Designing a minibinder against a BlaI/MecI/CopY family regulator

The target is a BlaI/MecI/CopY family transcriptional regulator from Bacteroidota.

Target sequence: MKGLTAKEEEIMGFFWEKGPLFVKEMLAFYEEPRPHFNTLSTIVRGLEEKGFLAHKTYGNTYQYYAVVNRDDFSKGTLKKVISKYFNNSYLSAVSSLVKEEDISLDDLKQLIAEVEKGTK

Starting binder: SSKRRAIRRAIRIFRILLRIARRIRRIEEKEGEFTEEVERDLRRFVRAAADLASSLLRKAARAS

Modelled complex:
Amino acid sequence: MKGLTAKEEEIMGFFWEKGPLFVKEMLAFYEEPRPHFNTLSTIVRGLEEKGFLAHKTYGNTYQYYAVVNRDDFSKGTLKKVISKYFNNSYLSAVSSLVKEEDISLDDLKQLIAEVEKGTK
Amino acid sequence: SSKRRAIRRAIRIFRILLRIARRIRRIEEKEGEFTEEVERDLRRFVRAAADLASSLLRKAARAS
Repeated sequence: MKGLTAKEEEIMGFFWEKGPLFVKEMLAFYEEPRPHFNTLSTIVRGLEEKGFLAHKTYGNTYQYYAVVNRDDFSKGTLKKVISKYFNNSYLSAVSSLVKEEDISLDDLKQLIAEVEKGTK
Repeated sequence: SSKRRAIRRAIRIFRILLRIARRIRRIEEKEGEFTEEVERDLRRFVRAAADLASSLLRKAARAS
């Protein structure tokens, strides 16, 4: 999974929670000061280019929807942070935790299985 | 029961992920400078961990 900025993650959260959206509808989710429509539209188009959103056409505008679900994104985030701060190996991070934190091997096997489930 | 086992599993996974986050924080404070980037990464990690745990609990509820 490619990393997203904090703003991009916030916007993906709207799609996961609300389902398909027009960019104009997203403005109502913000407290003042609200972002400009063009700012949100640019971010949403970028998320489509990165493969997180797709759209359907309605007249002269697009309704966007998520094609990467929250679970897959969450698992990707977990793996990315672990890889960044450990030896870029999921197994290395797991081994270190067993050795130093006294975490059971069965617990770690469960974590690995869950994070790898559904990953493409 | 199957539902109780699934709930325990979700809680256990969440606890392991929080231990990983605390380990990252400890390493960065000891061997490097704790930066805004590291804090942001840890916040995202904890949120992702909570989202995963919530998803596992929802799946357990639907499976019953």

Every structure and every statement about binding here comes from computation, and none from experiment.

We begin with I24Y, on the binder's first helix, and computed binding falls sharply. In the starting design, I24 rests against the target's Y85 and F86. With tyrosine there, no reliable bound arrangement emerges, perhaps because a long, rigid ring cannot fit where the compact isoleucine does. The starting design remains the incumbent, our best so far and the base for the next mutation.

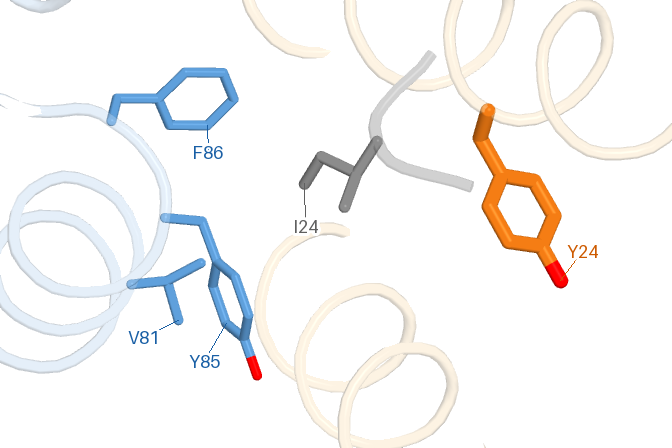
I24Y near the target's V81, Y85 and F86, with the old side chain in gray, the new one in orange and target residues in blue. These views use one predicted model apiece and draw its polar contacts as dashes; only those that persist from model to model count as bonds in the text.

Round two pairs I16L with A48N, and the predicted effect is strongly negative. I16, on the first helix, lies against the target's D107, while A48, on the second, nestles among the target's S74, T77 and L78. The variant cannot be placed with confidence. Asparagine may be too large or polar for the alanine's spot, but this round cannot separate the two mutations.

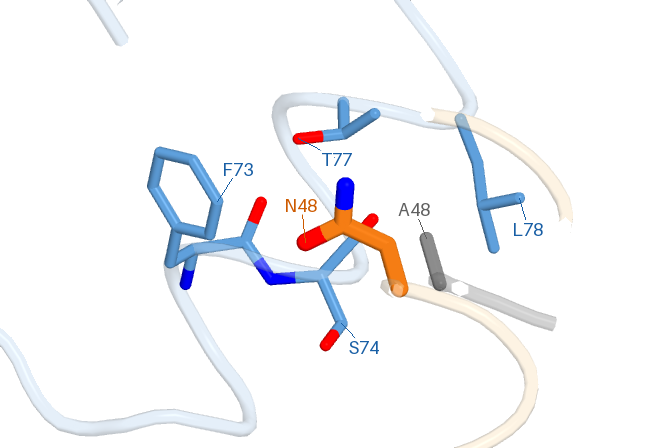
A48N, laid onto the earlier design's pose, with the target's F73, S74, T77 and L78.

With D41F, the modelled interface deteriorates badly. D41, on the second helix, forms a salt bridge with the target's K84, and both hydrogen-bonds to and leans on its Y85. Phenylalanine offers neither a charge nor a hydrogen-bonding group, which plausibly explains why the complex becomes uncertain.

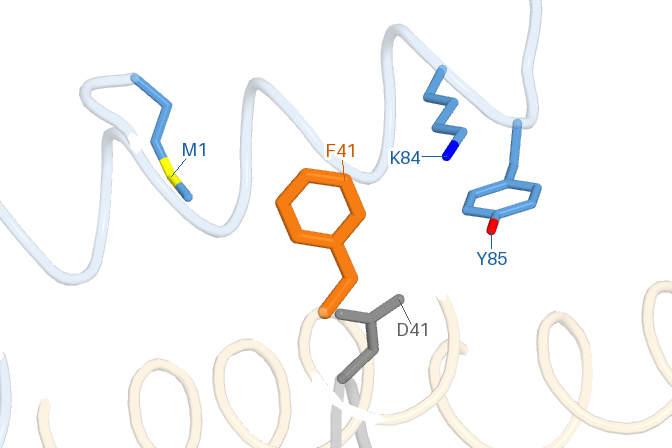
D41F with the target's M1, K84 and Y85.

Next come A48G and L56F, and computed binding drops steeply. Glycine removes the methyl group facing the target's S74, T77 and L78, and tends to loosen a helix. Phenylalanine adds bulk where L56 meets the target's E114. Either could be responsible, and there is no trustworthy complex to inspect.

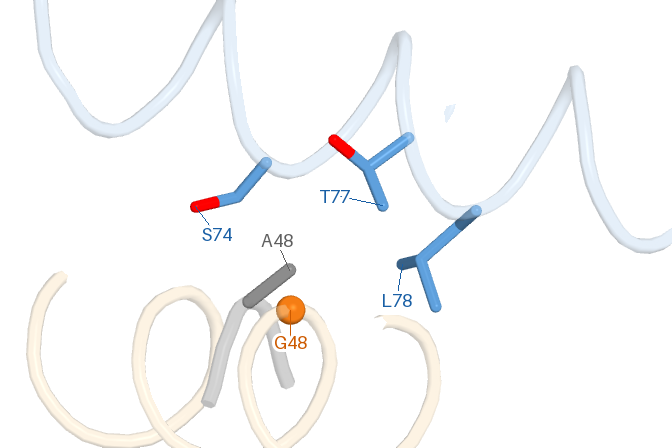
A48G with the target's S74, T77 and L78.

Round five, I20D, has a large negative predicted effect. The binder's I20 sits against a hydrophobic patch formed by the target's I82, F86 and L97. Burying a carboxylate there would mean stripping away its water with little in return, a likely reason that no convincing pose is found.

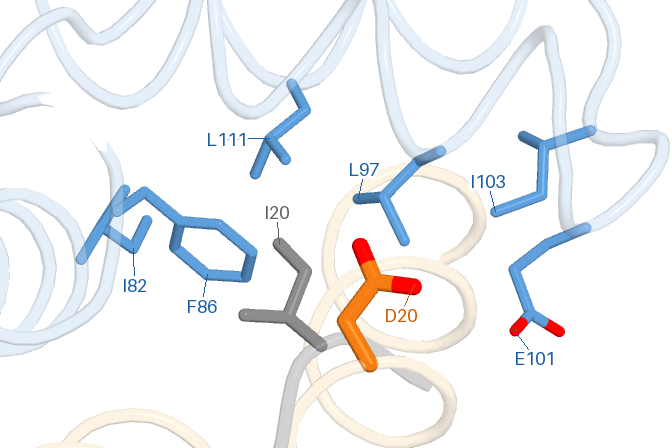
I20D, laid onto the earlier design's pose, with the target's I82, F86, L97, E101, I103 and L111.

R19E and R26Y together leave computed binding about where it was. On the first helix, R19 touches the target's I103, and R26 pairs with its E101. The new glutamate lies against E101, like charge beside like, and the tyrosine finds no lasting partner. Both changes look unfavorable, so the contacts do not explain the tolerance. We keep the incumbent.

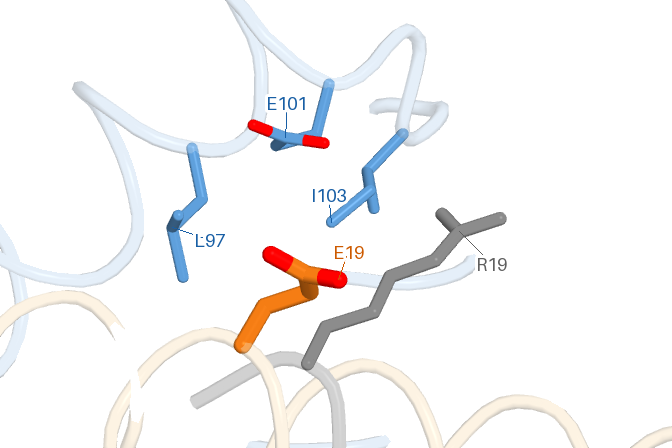
R19E with the target's L97, E101 and I103.

Now F45L, and the modelled interface deteriorates severely. From the second helix, F45 spreads its ring across the target's L78, V81 and I82. Leucine is also hydrophobic, yet the variant has no dependable pose, suggesting that the size and shape of the ring matter too.

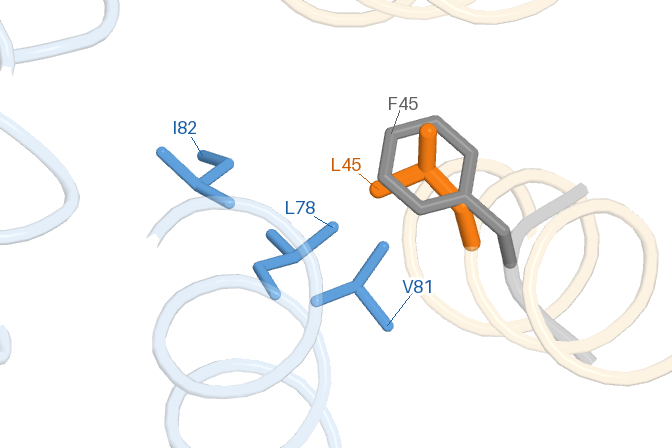
F45L with the target's L78, V81 and I82.

Round eight is A48R, and computed binding goes far down. A long, charged side chain replaces the methyl group tucked against the target's S74, T77 and L78, and the binder's placement becomes doubtful. The helices probably approach too closely for arginine. Alongside the asparagine and glycine variants, this hints that alanine suits the spot, although only arginine is tested alone.

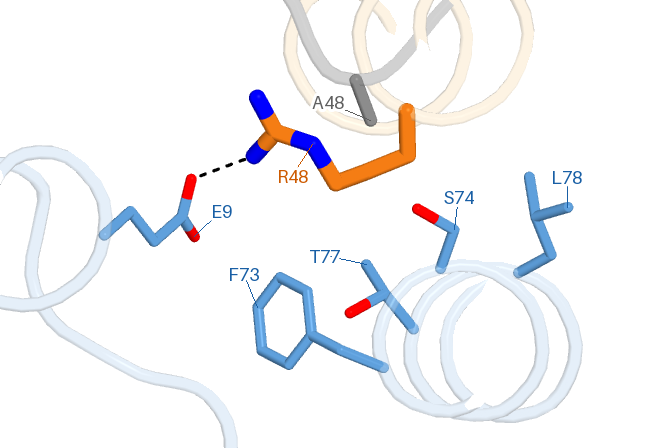
A48R with the target's E9, F73, S74, T77 and L78.

One residue along, A49I has a negative predicted effect. Alanine only grazes the target's L78, and isoleucine does no more. Elsewhere, the binder's L52 picks up the target's S74 and L78, while the binder's E28 loses the target's Y85. The added bulk may shift the helices without buying any contact of its own. We are still working from the starting design.

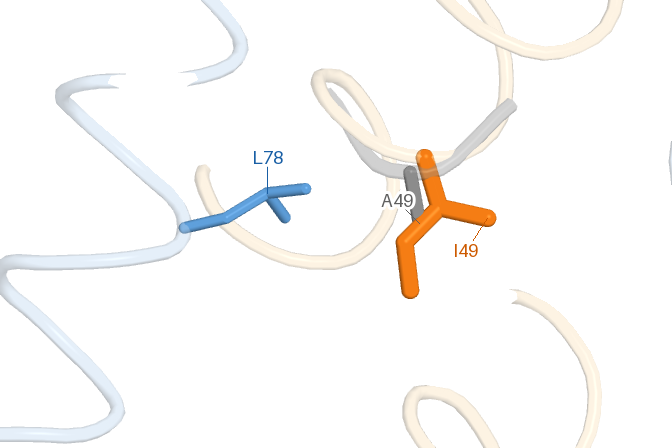
A49I beside the target's L78, with the old binder laid onto the new pose.

Round ten combines R23I and I27R on the first helix, and the modelled interface improves. Before, R23 lies on the target's F86 and pairs with its E100, while I27 scarcely reaches F86. Afterwards, I23 contacts the target's F86, S96, L97 and E101. R27 rests on F86, hydrogen-bonds to S96 and takes over the salt bridge to E100. The binder's R19 also gains contact with the target's E101, and R26 pairs with E100.

Moving the arginine one helical turn seems to keep the charge pairing while freeing position 23 for hydrophobic packing. The credit belongs to the pair, and both mutations enter the new incumbent.

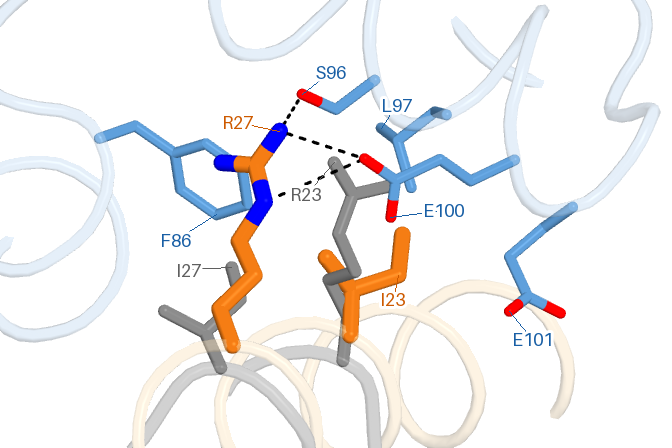
R23I and I27R with the target's F86, S96, L97, E100 and E101.

V38A makes no appreciable difference to computed binding. On the second helix, both valine and alanine touch the target's Y85, so valine's extra methyl groups appear dispensable. The incumbent keeps V38.

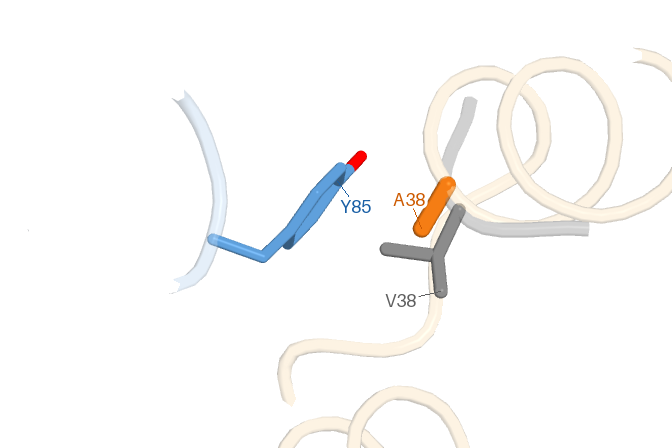
V38A with the target's Y85.

With A49G, the predicted effect is neutral. Glycine, like alanine, hardly meets the target's L78. The binder's R9 moves away from the like-charged K117 of the target, and the binder's I13 loses the target's L111. Position 49 seems to contribute little directly, tolerating a smaller residue more readily than the bulkier isoleucine. A49 stays.

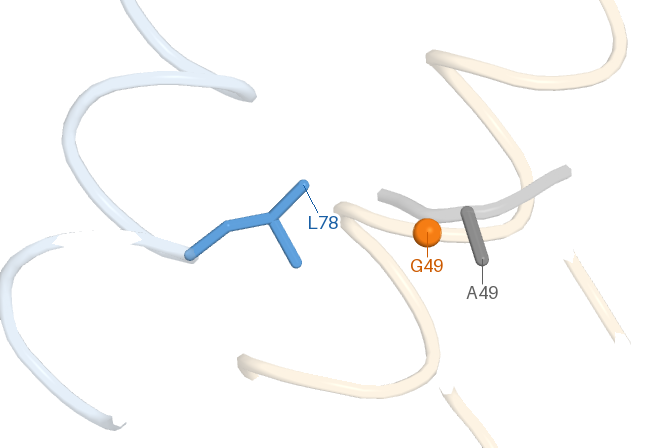
A49G with the target's L78.

Round thirteen tries I16L alone, and computed binding goes up. In the incumbent, I16 touches the target's I103, D107 and L111. Leucine keeps these and reaches L108 as well. It branches farther from the backbone and is more at home in a helix, and either property could help.

Other contacts shift. The binder's R27 gains a salt bridge to the target's E101, and L52 reaches the target's L78, while the binder's R19, I20 and I23 lose packing with the target's E101, I82 and F86, respectively. L16 joins I23 and R27 in the incumbent. This also points to A48N as the likelier problem in round two, though the background differs.

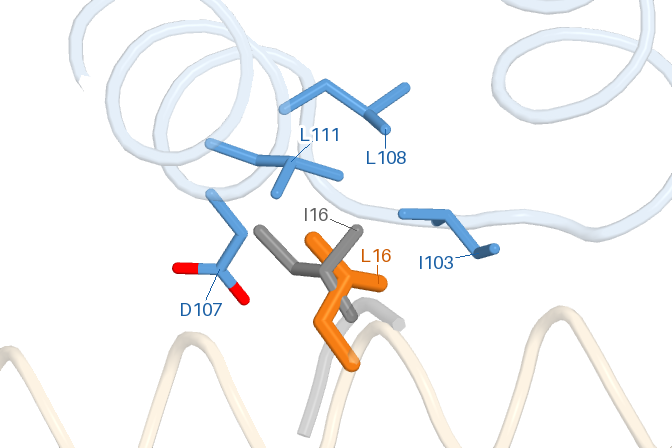
I16L with the target's I103, D107, L108 and L111.

For I23K with E28W, the modelled interface deteriorates. Lysine trades I23's packing on the target's E101 for contact with F86 and a salt bridge to E100. Tryptophan lies on the target's Y85, as E28 does. Meanwhile, the binder's R27 loses its hydrogen bond to the target's S96, R19 loses one to the backbone of E101, and R12 stops packing on the target's D107. The new salt bridge may not repay those losses, but we cannot blame either mutation individually.

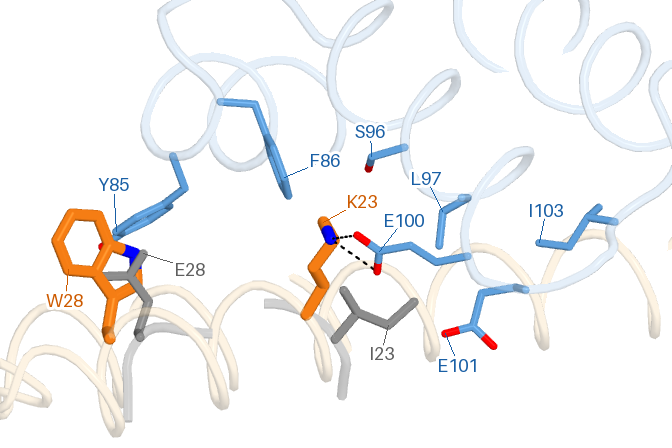
I23K and E28W with the target's Y85, F86, S96, L97, E100, E101 and I103.

We return to F45L, now on the current incumbent, and computed binding goes down. This time there is a pose to read: leucine holds on to the target's L78 and V81 but falls short of I82. The binder's K59 also loses its salt bridge to the target's D71 and ends up near the target's positively charged K75. Both backgrounds suggest that leucine underfills this site.

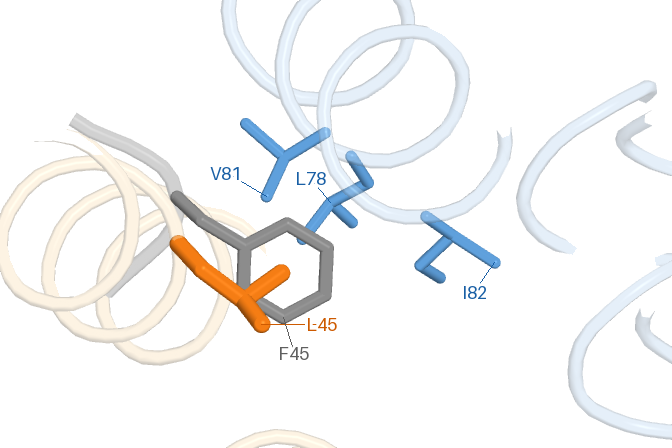
F45L with the target's L78, V81 and I82.

D41F is also revisited, and the predicted effect is heavily negative. The aspartate's salt bridge to the target's K84 and hydrogen bond to Y85 are again taken away, and again no credible complex forms. The gains on the first helix apparently cannot compensate.

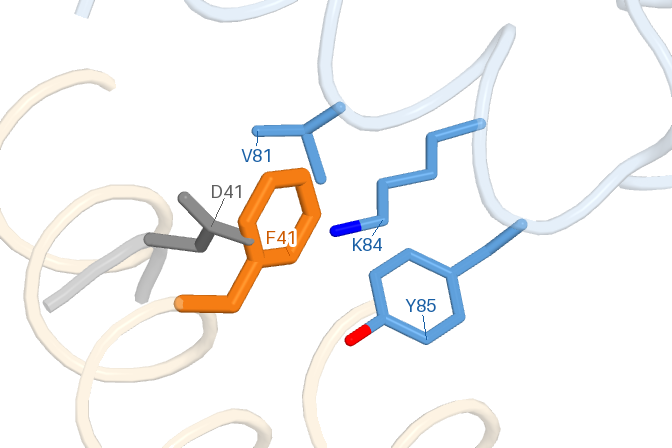
D41F with the target's V81, K84 and Y85.

Round seventeen, R27K, lowers computed binding. Arginine engages the target's S96, E100 and E101. Lysine gives all of these up for a hydrogen bond to the backbone of the target's Y85, though the binder's I23 regains the target's L97. The charge is unchanged, so what probably matters is arginine's reach and its broad guanidinium group, which can serve several partners at once.

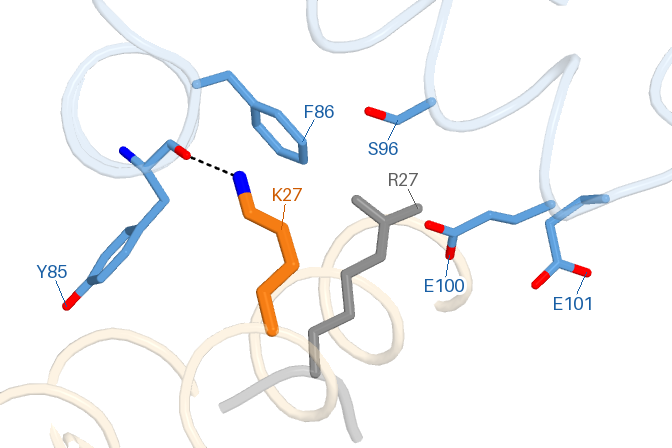
R27K with the target's Y85, F86, S96, E100 and E101.

With L52Q, on the second helix, the modelled interface deteriorates sharply. Leucine packs against the target's K75, L78 and E114. Glutamine keeps K75 and hydrogen-bonds to the target's D71 and S74, but lets go of L78 and E114. On the first helix, I20 and I23 gain contact with the target's F86, and I20 with I82, while L16 loses the target's L108 and R19 loses its hold on E101 and I103. The new hydrogen bonds seem a poor exchange for hydrophobic packing that helps seat the binder.

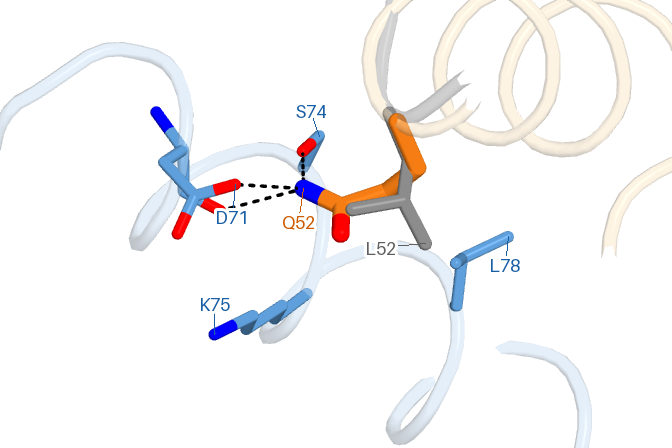
L52Q with the target's D71, S74, K75 and L78, the old binder laid onto the new pose.

R26M leaves the modelled interface about as good as before. The salt bridge to the target's E101 disappears, and methionine makes no persistent contact. As the earlier tyrosine variant suggested, this salt bridge appears to add little. The incumbent retains R26.

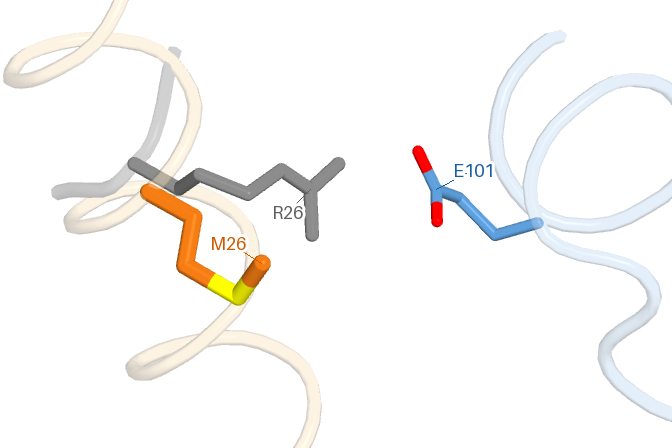
R26M with the target's E101.

The best design overall therefore carries I16L, R23I and I27R. Its computed binding is far above that of the start, and its interface is predicted with confidence.

Final binder: SSKRRAIRRAIRIFRLLLRIARIIRRREEKEGEFTEEVERDLRRFVRAAADLASSLLRKAARAS

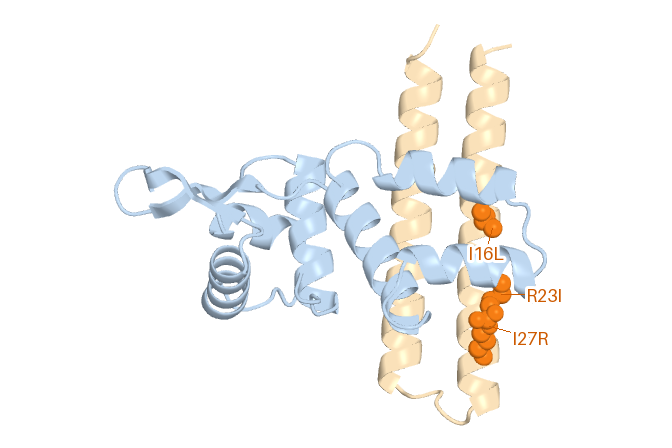
The final complex, with the target in pale blue, the binder in pale orange and side chains that differ from the start as orange spheres.

So what does this target want from a binder? The predictions favor a closely fitted hydrophobic core. On the binder's first helix, that means leucine at 16 against the target's I103, L108 and L111, and isoleucine at 20 and 24 facing the region of the target's Y85, F86 and L97. On the second, it means phenylalanine at 45 across the target's L78, V81 and I82, alanine at 48 where space looks tight, and leucine at 52 beside the target's L78.

Around that core, they favor aspartate at binder position 41 for the target's K84 and Y85, and arginine at 27 for the target's S96, E100 and E101, with isoleucine at 23 as its companion. Binder positions 26 and 38 look forgiving, as does 19, although it is only changed together with 26.

The modelled results argue against a negative charge at 20, a polar residue at 52, added bulk at 24, 48 or 49, and an aromatic ring in place of D41. Even conservative swaps call for care, since leucine at 45 and lysine at 27 both lower predicted binding.